# Reshaping a nanobody's interface with a YbgC/FadM thioesterase

The surface this nanobody covers is a stretch of helices, mixing hydrophobic and charged side chains, bordered by a strand and a loop. It belongs to a YbgC/FadM family acyl-CoA thioesterase from Actinomycetota. All structures and outcomes here are computed rather than measured, so real binding may differ.

Target sequence: MAPLRWTFRVRYHECDPQGIVFNAHYVTYFDMTVAEMMREAFPEGGYFGMIETHGVDFVVAELNVRFLASARYDDELELAAEITAVGTTSMQIKVTASRAGELLAEGALRYVWVDAKTWKKTPIPETVLAALEPFRGA

Starting nanobody: EVKLVESGGGLVQPGGSLRLSCAASGSISSLYSIGWYRQTPGKQRDLVADISMFGLKVYGDSVKGRFTISRDNTKNTVYLQMNSLKPEDTAVYYCYGFGKGQEDYWGQGTQVTVSS

The two are predicted to dock like this:
């Protein structure tokens, strides 16, 4: 068990003139964190390698975000992501963004898995589930 | 090591449309996201639109409903369709890519001018 943990530093262009991060960027930060999870789960090409090898893709079906406190220019953000539920064709991931232990935002993302060619819902392949198992929460 | 080249800027009347293109050279799989920022003289660059590697799109508040970002992975190109243009949309538009090594990639910029 482990949440995927990842850090990055807030850049100037993500902020308003007072140096406060625009809320829209938290969505992007969560998405980047899921991208890092896919990079670790699929070492040969990450997300795109998964598509090529397994013939599946996923799309965001639902996104809920709670904004609790503001990030600022040059903050080092700690992102943590874990898979909280897996269905036949669906997957839920919780992502948090923190600064020095202070929770700034949290997101819940629900994904639907599809066949990469037909775009119809498809069961998550067992090989893909195995690759994602290390990122499932307890 | 991605290079971004914008095209499609120009002069247009209010209410008109333009389509910007950003061609990426190098490995597009090395980006978390790619999108557009704009800048007027004396102001900071503002988010216009961004599209993630998973296709999640975000827009600046002033352009929602009027601009649409799209991505063609087979051509390594991102498009910004700008409809219902206003004089306040006049700016230099920069293609921006955020690399997985946390690098910022900026294009040279293309001027969009909305004036009657």
């Amino acid at each position: 068990m482990a949440p995927l943990r990842w850090t990055f530093r807030v850049r100037y262009h993500e902020c308003d003139p007072q140096g406060i991060v625009f809320n829209a960027h938290y969505v992007t930060y969560f998405d980047m964190t899921v991208a890092e999870m896919m990079r670790e789960a699929f070492p040969e090409g990450g997300y795109f390698g998964m598509i090529e090898t397994h013939g599946v893709d996923f799309v965001v079906a639902e996104l809920n975000v709670r904004f609790l406190a503001s990030a600022r220019y040059d903050d080092e953000l700690e992102l943590a992501a874990e898979i909280t539920a897996v269905g036949t064709t669906s997957m839920q991931i919780k992502v948090t963004a923190s600064r020095a232990g202070e929770l700034l935002a949290e997101g819940a993302l629900r994904y639907v898995w599809v066949d990469a060619k037909t775009w119809k819902k498809t069961p998550i392949p067992e090989t893909v589930l195995a690759a994602l198992e290390p990122f499932r929460g307890a | 090591e991605v290079k971004l080249v914008e095209s499609g800027g120009g002069l247009v009347q209010p209410g008109g449309s333009l389509r910007l293109s950003c061609a990426a050279s190098g490995s597009i799989s090395s980006l978390y996201s790619i999108g557009w920022y704009r800048q007027t003289p004396g102001k900071q660059r503002d988010l216009v639109a961004d599209i993630s590697m998973f296709g999640l799109k975000v827009y600046g508040d002033s352009v929602k409903g009027r601009f649409t970002i799209s991505r063609d992975n087979t051509k390594n190109t991102v498009y910004l369709q700008m409809n219902s243009l206003k004089p306040e949309d006049t700016a230099v538009y920069y293609c921006y890519g955020f690399g997985k090594g946390q690098e910022d990639y900026w294009g040279q910029g293309t001027q969009v001018t909305v004036s009657s």

Positions are numbered sequentially along each chain, not by an antibody scheme. Each step makes replacements in the reference, the best design so far, which is initially the starting nanobody.

## Step 1: Positions 32 and 56

With Y to F at position 32 and L to I at position 56, the target is predicted to be engaged far worse than by the reference. The binder's Y32, in CDR1, lies against target W6, M32, A35 and E36 and hydrogen bonds to E36. Its L56, in CDR2, touches target V27 and D31.

Phenylalanine lacks the bonding hydroxyl, and isoleucine branches closer to the backbone. Either could matter, but the variant has no reliable placement on the target to inspect.

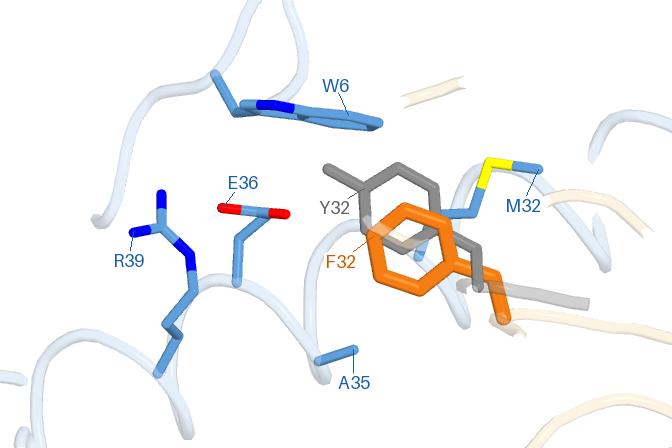
Y to F at position 32 near target W6, M32, A35, E36 and R39, with the old side chain gray, the new one orange and target residues blue. Dashes in these pictures mark polar contacts in a single prediction; some don't hold up in repeat predictions, and the text doesn't count them.

## Step 2: Positions 50 and 54

Given D to N at position 50 and F to W at position 54, the binder is predicted to underperform the reference by a wide margin. In CDR2, D50 only grazes target T28, whereas F54 nestles among target D31, V34, A35, M38, Y47 and F58. Tryptophan may be too large for that mostly hydrophobic pocket. However, the modelled complex is uncertain, and the lost charge at position 50 may also contribute.

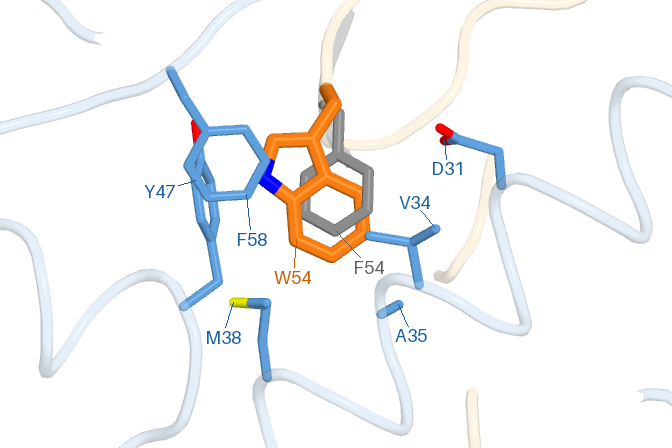
F to W at position 54, with target D31, V34, A35, M38, Y47 and F58.

## Step 3: Position 104

As long as D to V at position 104 is included, the binder is expected to fall far short of the reference. The binder's D104, in CDR3, forms a salt bridge with target R11. Valine offers neither a charge nor a side-chain hydrogen bond, and no dependable binding arrangement emerges. Since nothing else changes, this suggests that the salt bridge is an important anchor.

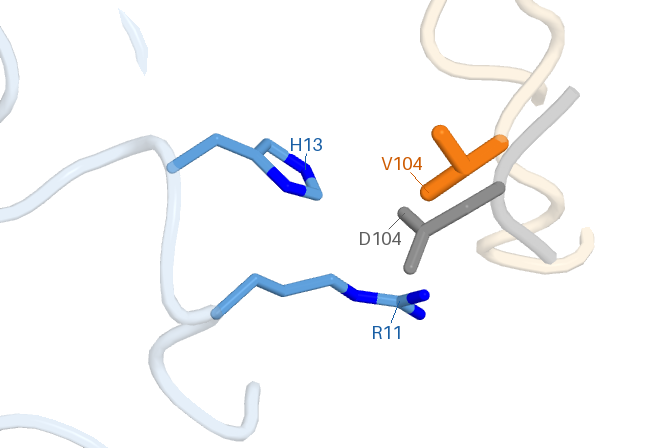
D to V at position 104, with target R11 and H13.

## Step 4: Positions 53 and 96

With M to L at position 53 and Y to G at position 96, predicted affinity falls sharply. The binder's M53, in CDR2, rests on target A35, Y47 and F48. Its Y96, in CDR3, both leans on target H13 and hydrogen bonds to it. Leucine preserves hydrophobic character, while glycine removes a whole side chain. That makes glycine the likelier cause, although this pair, which cannot be placed with confidence, does not prove it.

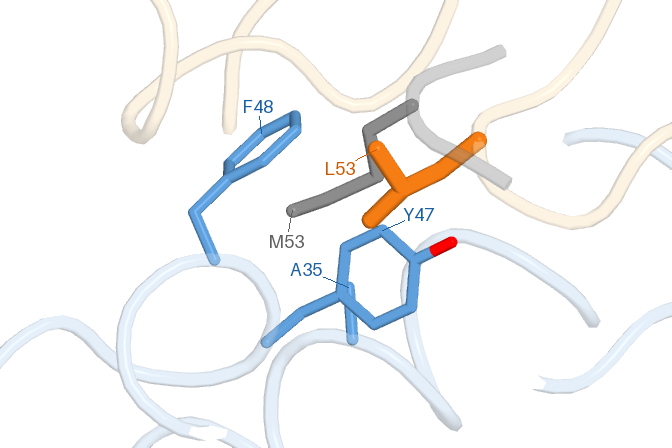
M to L at position 53, with target A35, Y47 and F48.

## Step 5: Position 100

The modelled grip of the variant with K to R at position 100 neither tightens nor loosens appreciably. The binder's K100, in CDR3, lies against target R39. Arginine keeps that contact but holds its positive charge close to the target's own. Elsewhere, binder V58 gains a contact with target A24. Exchanging one positive side chain for another apparently offers little here, and K100 stays.

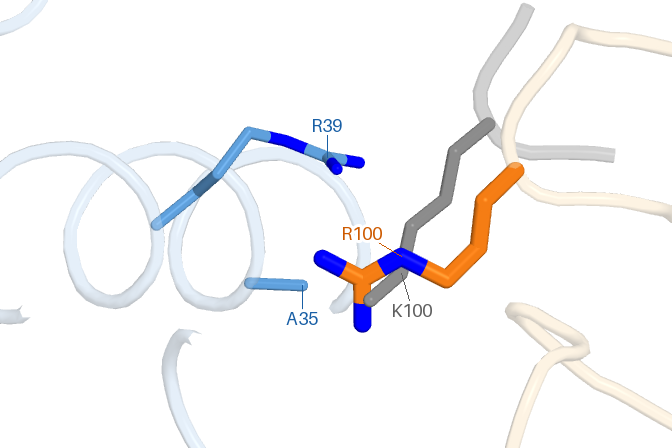
K to R at position 100, with target A35 and R39.

## Step 6: Positions 29 and 32

For the variant with S to W at position 29 and Y to W at position 32, computed affinity is far lower than for the reference. The binder's small S29 touches target F48, and its Y32 hydrogen bonds to target E36. Two tryptophans add considerable bulk to CDR1 and could crowd the interface, but the variant's position is too uncertain to show whether either does.

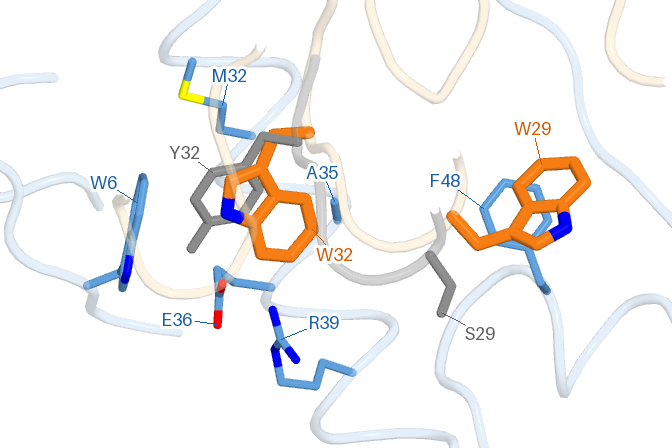
Y to W at position 32 and S to W at position 29, with target W6, M32, A35, E36, R39 and F48.

## Step 7: Position 104

With D to N at position 104, the target is predicted to be engaged less well than by the reference. Asparagine has nearly the shape of aspartate but no charge, so the salt bridge to target R11 becomes a neutral hydrogen bond. The loss is milder than with valine. Together, the two replacements suggest that a hydrogen bond does part of the job and the negative charge adds more.

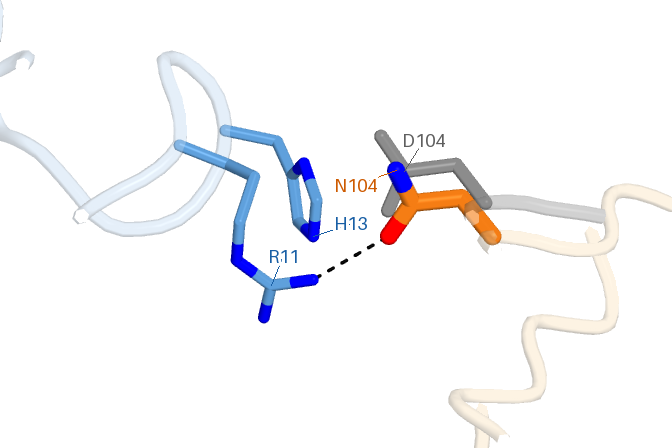
D to N at position 104, with target R11 and H13.

## Step 8: Positions 32 and 98

Carrying Y to Q at position 32 and F to Y at position 98, the binder is predicted to perform far below the reference. Glutamine can form hydrogen bonds but lacks the broad face that binder Y32 presents to target W6 and M32. The binder's F98, in CDR3, sits against target R11 and M32, where an added hydroxyl may not fit. Without a trustworthy model of the complex, both explanations remain tentative.

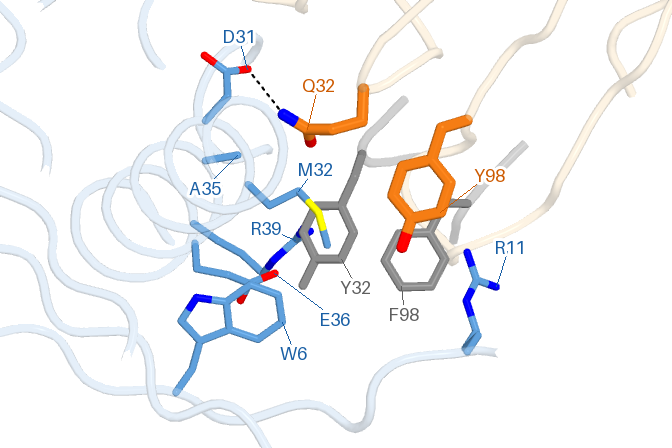
Y to Q at position 32 and F to Y at position 98, with target W6, R11, D31, M32, A35, E36 and R39.

## Step 9: Position 32

As long as Y to W at position 32 is present, the binder is expected to trail the reference by a long way. It again finds no convincing placement, so this replacement is enough to produce a loss like that of step 6. The rigid double ring probably cannot fit against target W6 and M32 while also offering a hydrogen bond to E36.

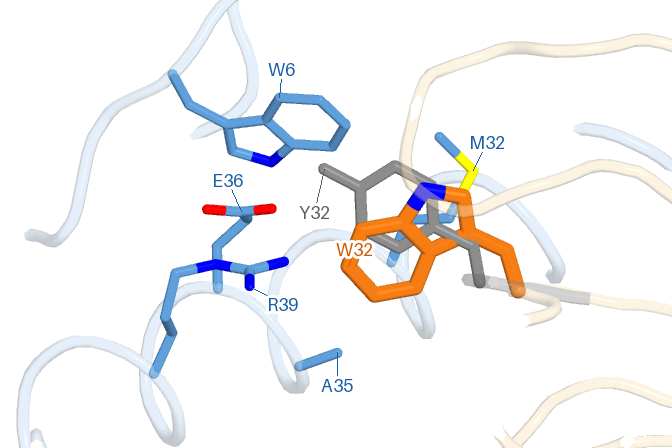
Y to W at position 32, with target W6, M32, A35, E36 and R39.

## Step 10: Positions 54 and 96

With F to Y at position 54 and Y to R at position 96, predicted affinity drops steeply. The first replacement adds a hydroxyl in the pocket lined by target V34, M38 and F58. The second removes the ring lying on target H13 and introduces a positive charge in the neighborhood of target R11. Both are plausible liabilities, and the unresolved complex cannot distinguish them.

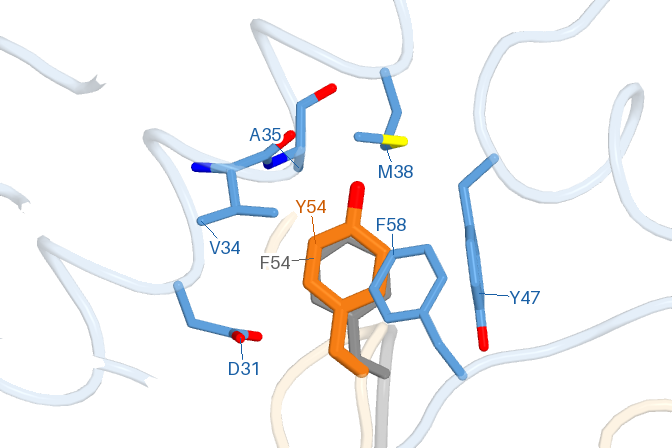
F to Y at position 54, with target D31, V34, A35, M38, Y47 and F58.

## Step 11: Position 56

The modelled grip loosens with L to F at position 56. The binder's leucine touches target V27 and D31. Phenylalanine keeps V27 and reaches target L63, but loses D31. A new hydrophobic contact is therefore no guarantee of progress, and leucine's shape seems to suit this helix better.

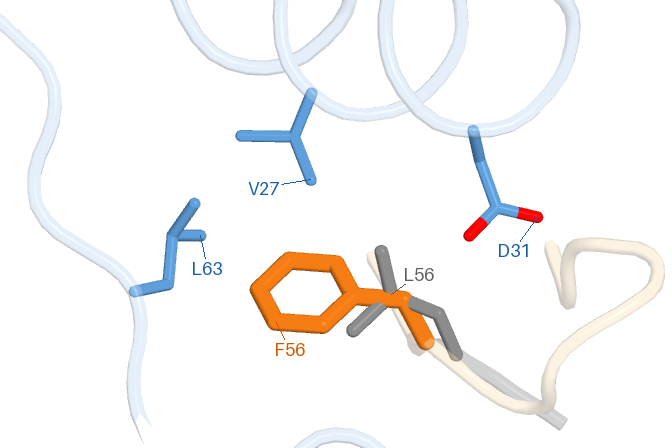
L to F at position 56, with target V27, D31 and L63.

## Step 12: Positions 32 and 54

For Y to I at position 32 together with F to S at position 54, computed affinity is much lower than for the reference. Isoleucine cannot hydrogen bond to target E36, and the small, polar serine would leave most of the pocket by target V34 and F58 empty. No credible bound arrangement is found, perhaps because two central contacts are disturbed at once.

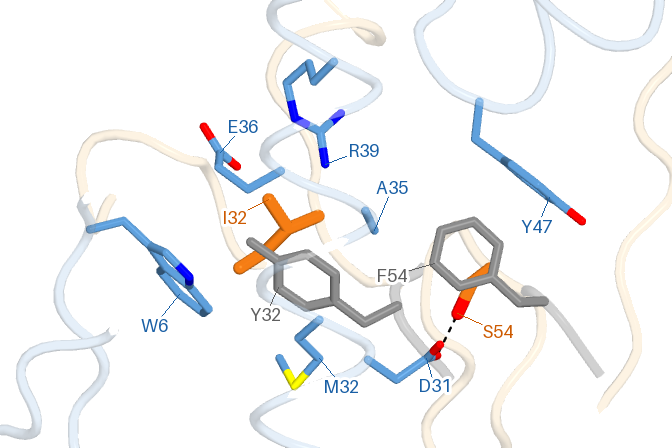
F to S at position 54 and Y to I at position 32, with target W6, D31, M32, A35, E36, R39 and Y47.

## Step 13: Position 54

With F to P at position 54, the target is predicted to be engaged far worse than by the reference. Proline cannot reach as far toward target Y47 and F58, and it restricts the backbone and removes its amide hydrogen. The variant's placement is unreliable, so an underfilled pocket and a distorted CDR2 are both possible causes.

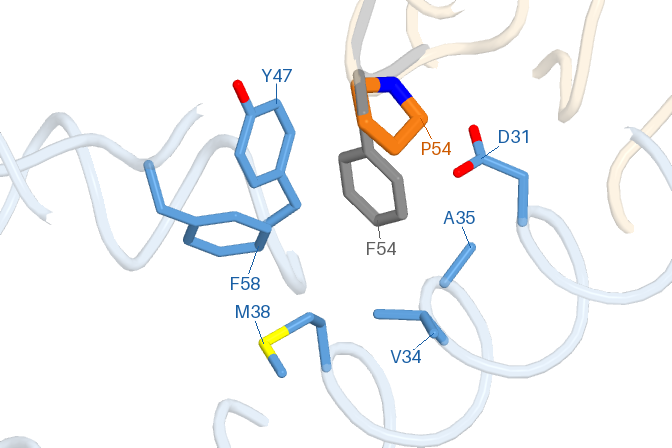
F to P at position 54, with the variant laid onto the reference's pose beside target D31, V34, A35, M38, Y47 and F58.

## Step 14: Positions 53 and 54

Given M to I at position 53 and F to L at position 54, the binder is predicted to outperform the reference. Its I53 keeps target F48 but gives up A35 and Y47. Its L54 retains target D31, V34, A35, Y47 and F58, losing only M38. Binder Y32 also loses touch with target A35.

Contacts alone do not explain the gain, since they become fewer. Compact hydrophobic side chains may settle more comfortably here, though neither replacement can be credited separately. Both enter the reference.

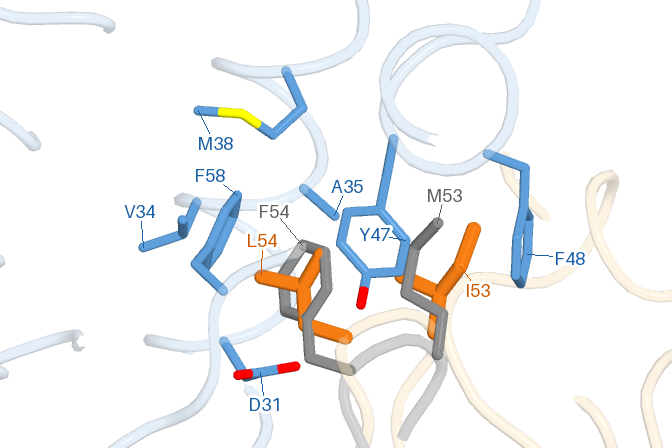
F to L at position 54 and M to I at position 53, with target D31, V34, A35, M38, Y47, F48 and F58.

## Step 15: Positions 32 and 53

As long as Y to R at position 32 and I to L at position 53 are included together, the binder is expected to track the reference closely. In this reference, binder Y32 hydrogen bonds to target E36 and R39. Arginine still lies along target W6 and M32 and forms a salt bridge with E36, but nearby R39 may repel it and offset the benefit.

Binder L53 keeps the contact with target F48, and framework Q44 picks up target P17. Leucine's acceptability here adds to the suspicion on glycine in step 4. The reference is unchanged.

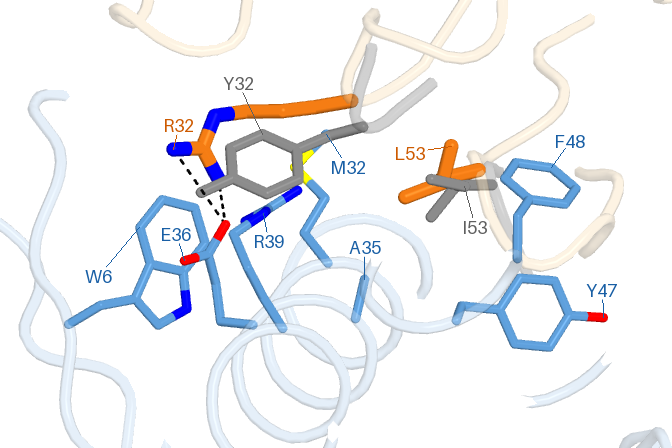
Y to R at position 32 and I to L at position 53, with target W6, M32, A35, E36, R39, Y47 and F48.

## Step 16: Position 52

With S to T at position 52, predicted affinity rises. The binder's S52, in CDR2, touches target D31 and hydrogen bonds to it. Threonine preserves both interactions and adds a contact with target T28. Its extra methyl group probably fills a small gap without sacrificing the hydroxyl's bond. T52 is carried forward.

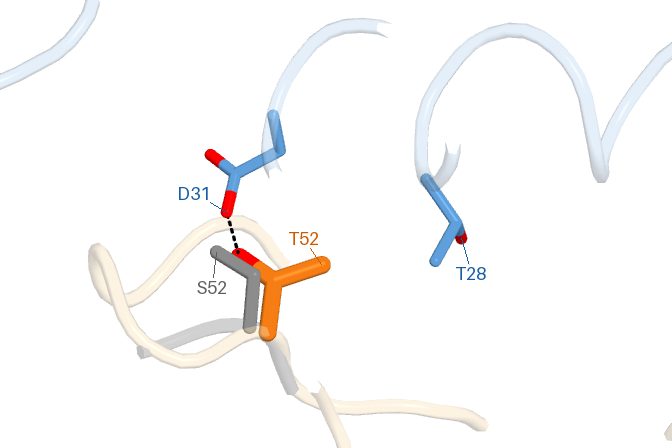
S to T at position 52, with target T28 and D31.

## Step 17: Positions 29 and 98

The modelled grip tightens with S to K at position 29 and F to L at position 98. Binder K29 touches target F48 as serine did, and L98 keeps phenylalanine's partners, target R11 and M32. Binder I53 also regains target A35. With the replaced residues' partners unchanged, the cause is unclear, although a subtly better fit is possible. The pair joins the reference.

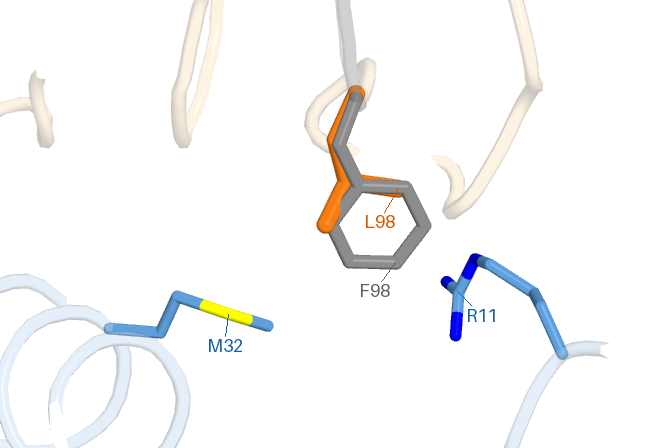
F to L at position 98, with target R11 and M32.

## Step 18: Positions 53 and 96

For I to Y at position 53 with Y to E at position 96, computed affinity is lower than for the reference. Binder Y53 keeps target A35 and F48, adds Y47 and makes a backbone hydrogen bond to D31. Binder E96 gains a salt bridge with target R11 and still hydrogen bonds to H13, but no longer stacks against it.

Elsewhere, binder Q44 trades its hydrogen bond to the backbone of target C15 for one to Y12. Binder Q102 loses its bond to the backbone of target T7, and binder K100 sits near the like charge of target R39. These costs may outweigh the gains, and neither replacement is kept.

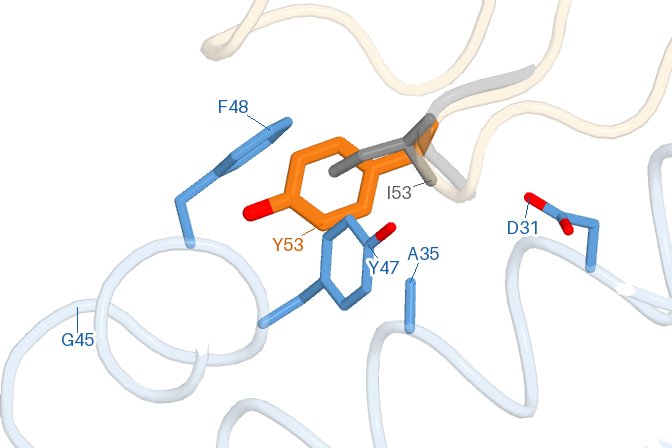
I to Y at position 53, with target D31, A35, G45, Y47 and F48.

## The resulting design

The best design is the reference from step 17, carrying K29, T52, I53, L54 and L98. It is predicted to bind far better than the starting nanobody, with a confidently modelled interface.

Final nanobody: EVKLVESGGGLVQPGGSLRLSCAASGSIKSLYSIGWYRQTPGKQRDLVADITILGLKVYGDSVKGRFTISRDNTKNTVYLQMNSLKPEDTAVYYCYGLGKGQEDYWGQGTQVTVSS

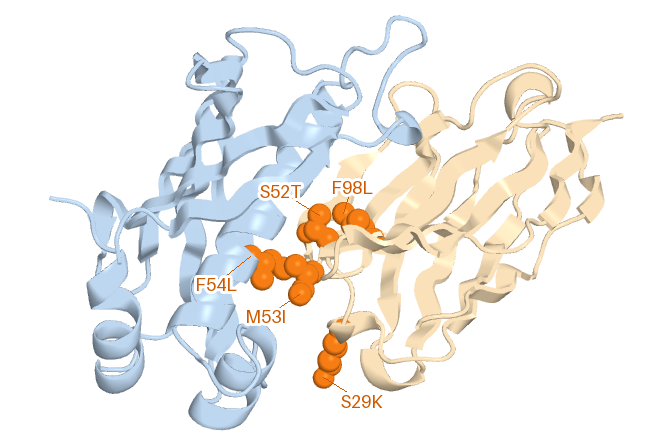
The whole final complex, with the target pale blue, the binder pale orange and side chains that differ from the start as orange spheres.

## What this target wants from a binder

In CDR2, the predictions favor moderately sized hydrophobic side chains: I53 against target A35 and F48, L54 in the pocket by target V34, Y47 and F58, and L56 on target V27. Beside them, T52 supplies both a hydrogen bond to target D31 and a snug contact with T28. Binder L98 and K29 are favored as a pair.

Position 32 appears to need a side chain that lies along target W6 and M32 and presents a hydrogen bond donor to E36 at the right reach. Tyrosine does this, as does arginine in the one pairing tried. The predictions also favor a negative charge at position 104 for target R11, and keeping Y96 on target H13, although position 96 is never changed alone.

The clearest things to avoid are tryptophan at position 32, proline at 54, phenylalanine at 56 and loss of the charge at 104. Larger or polar residues at 54 are suspect too, though tested only in pairs. Overall, the predictions favor close fit with the polar anchors preserved over added bulk.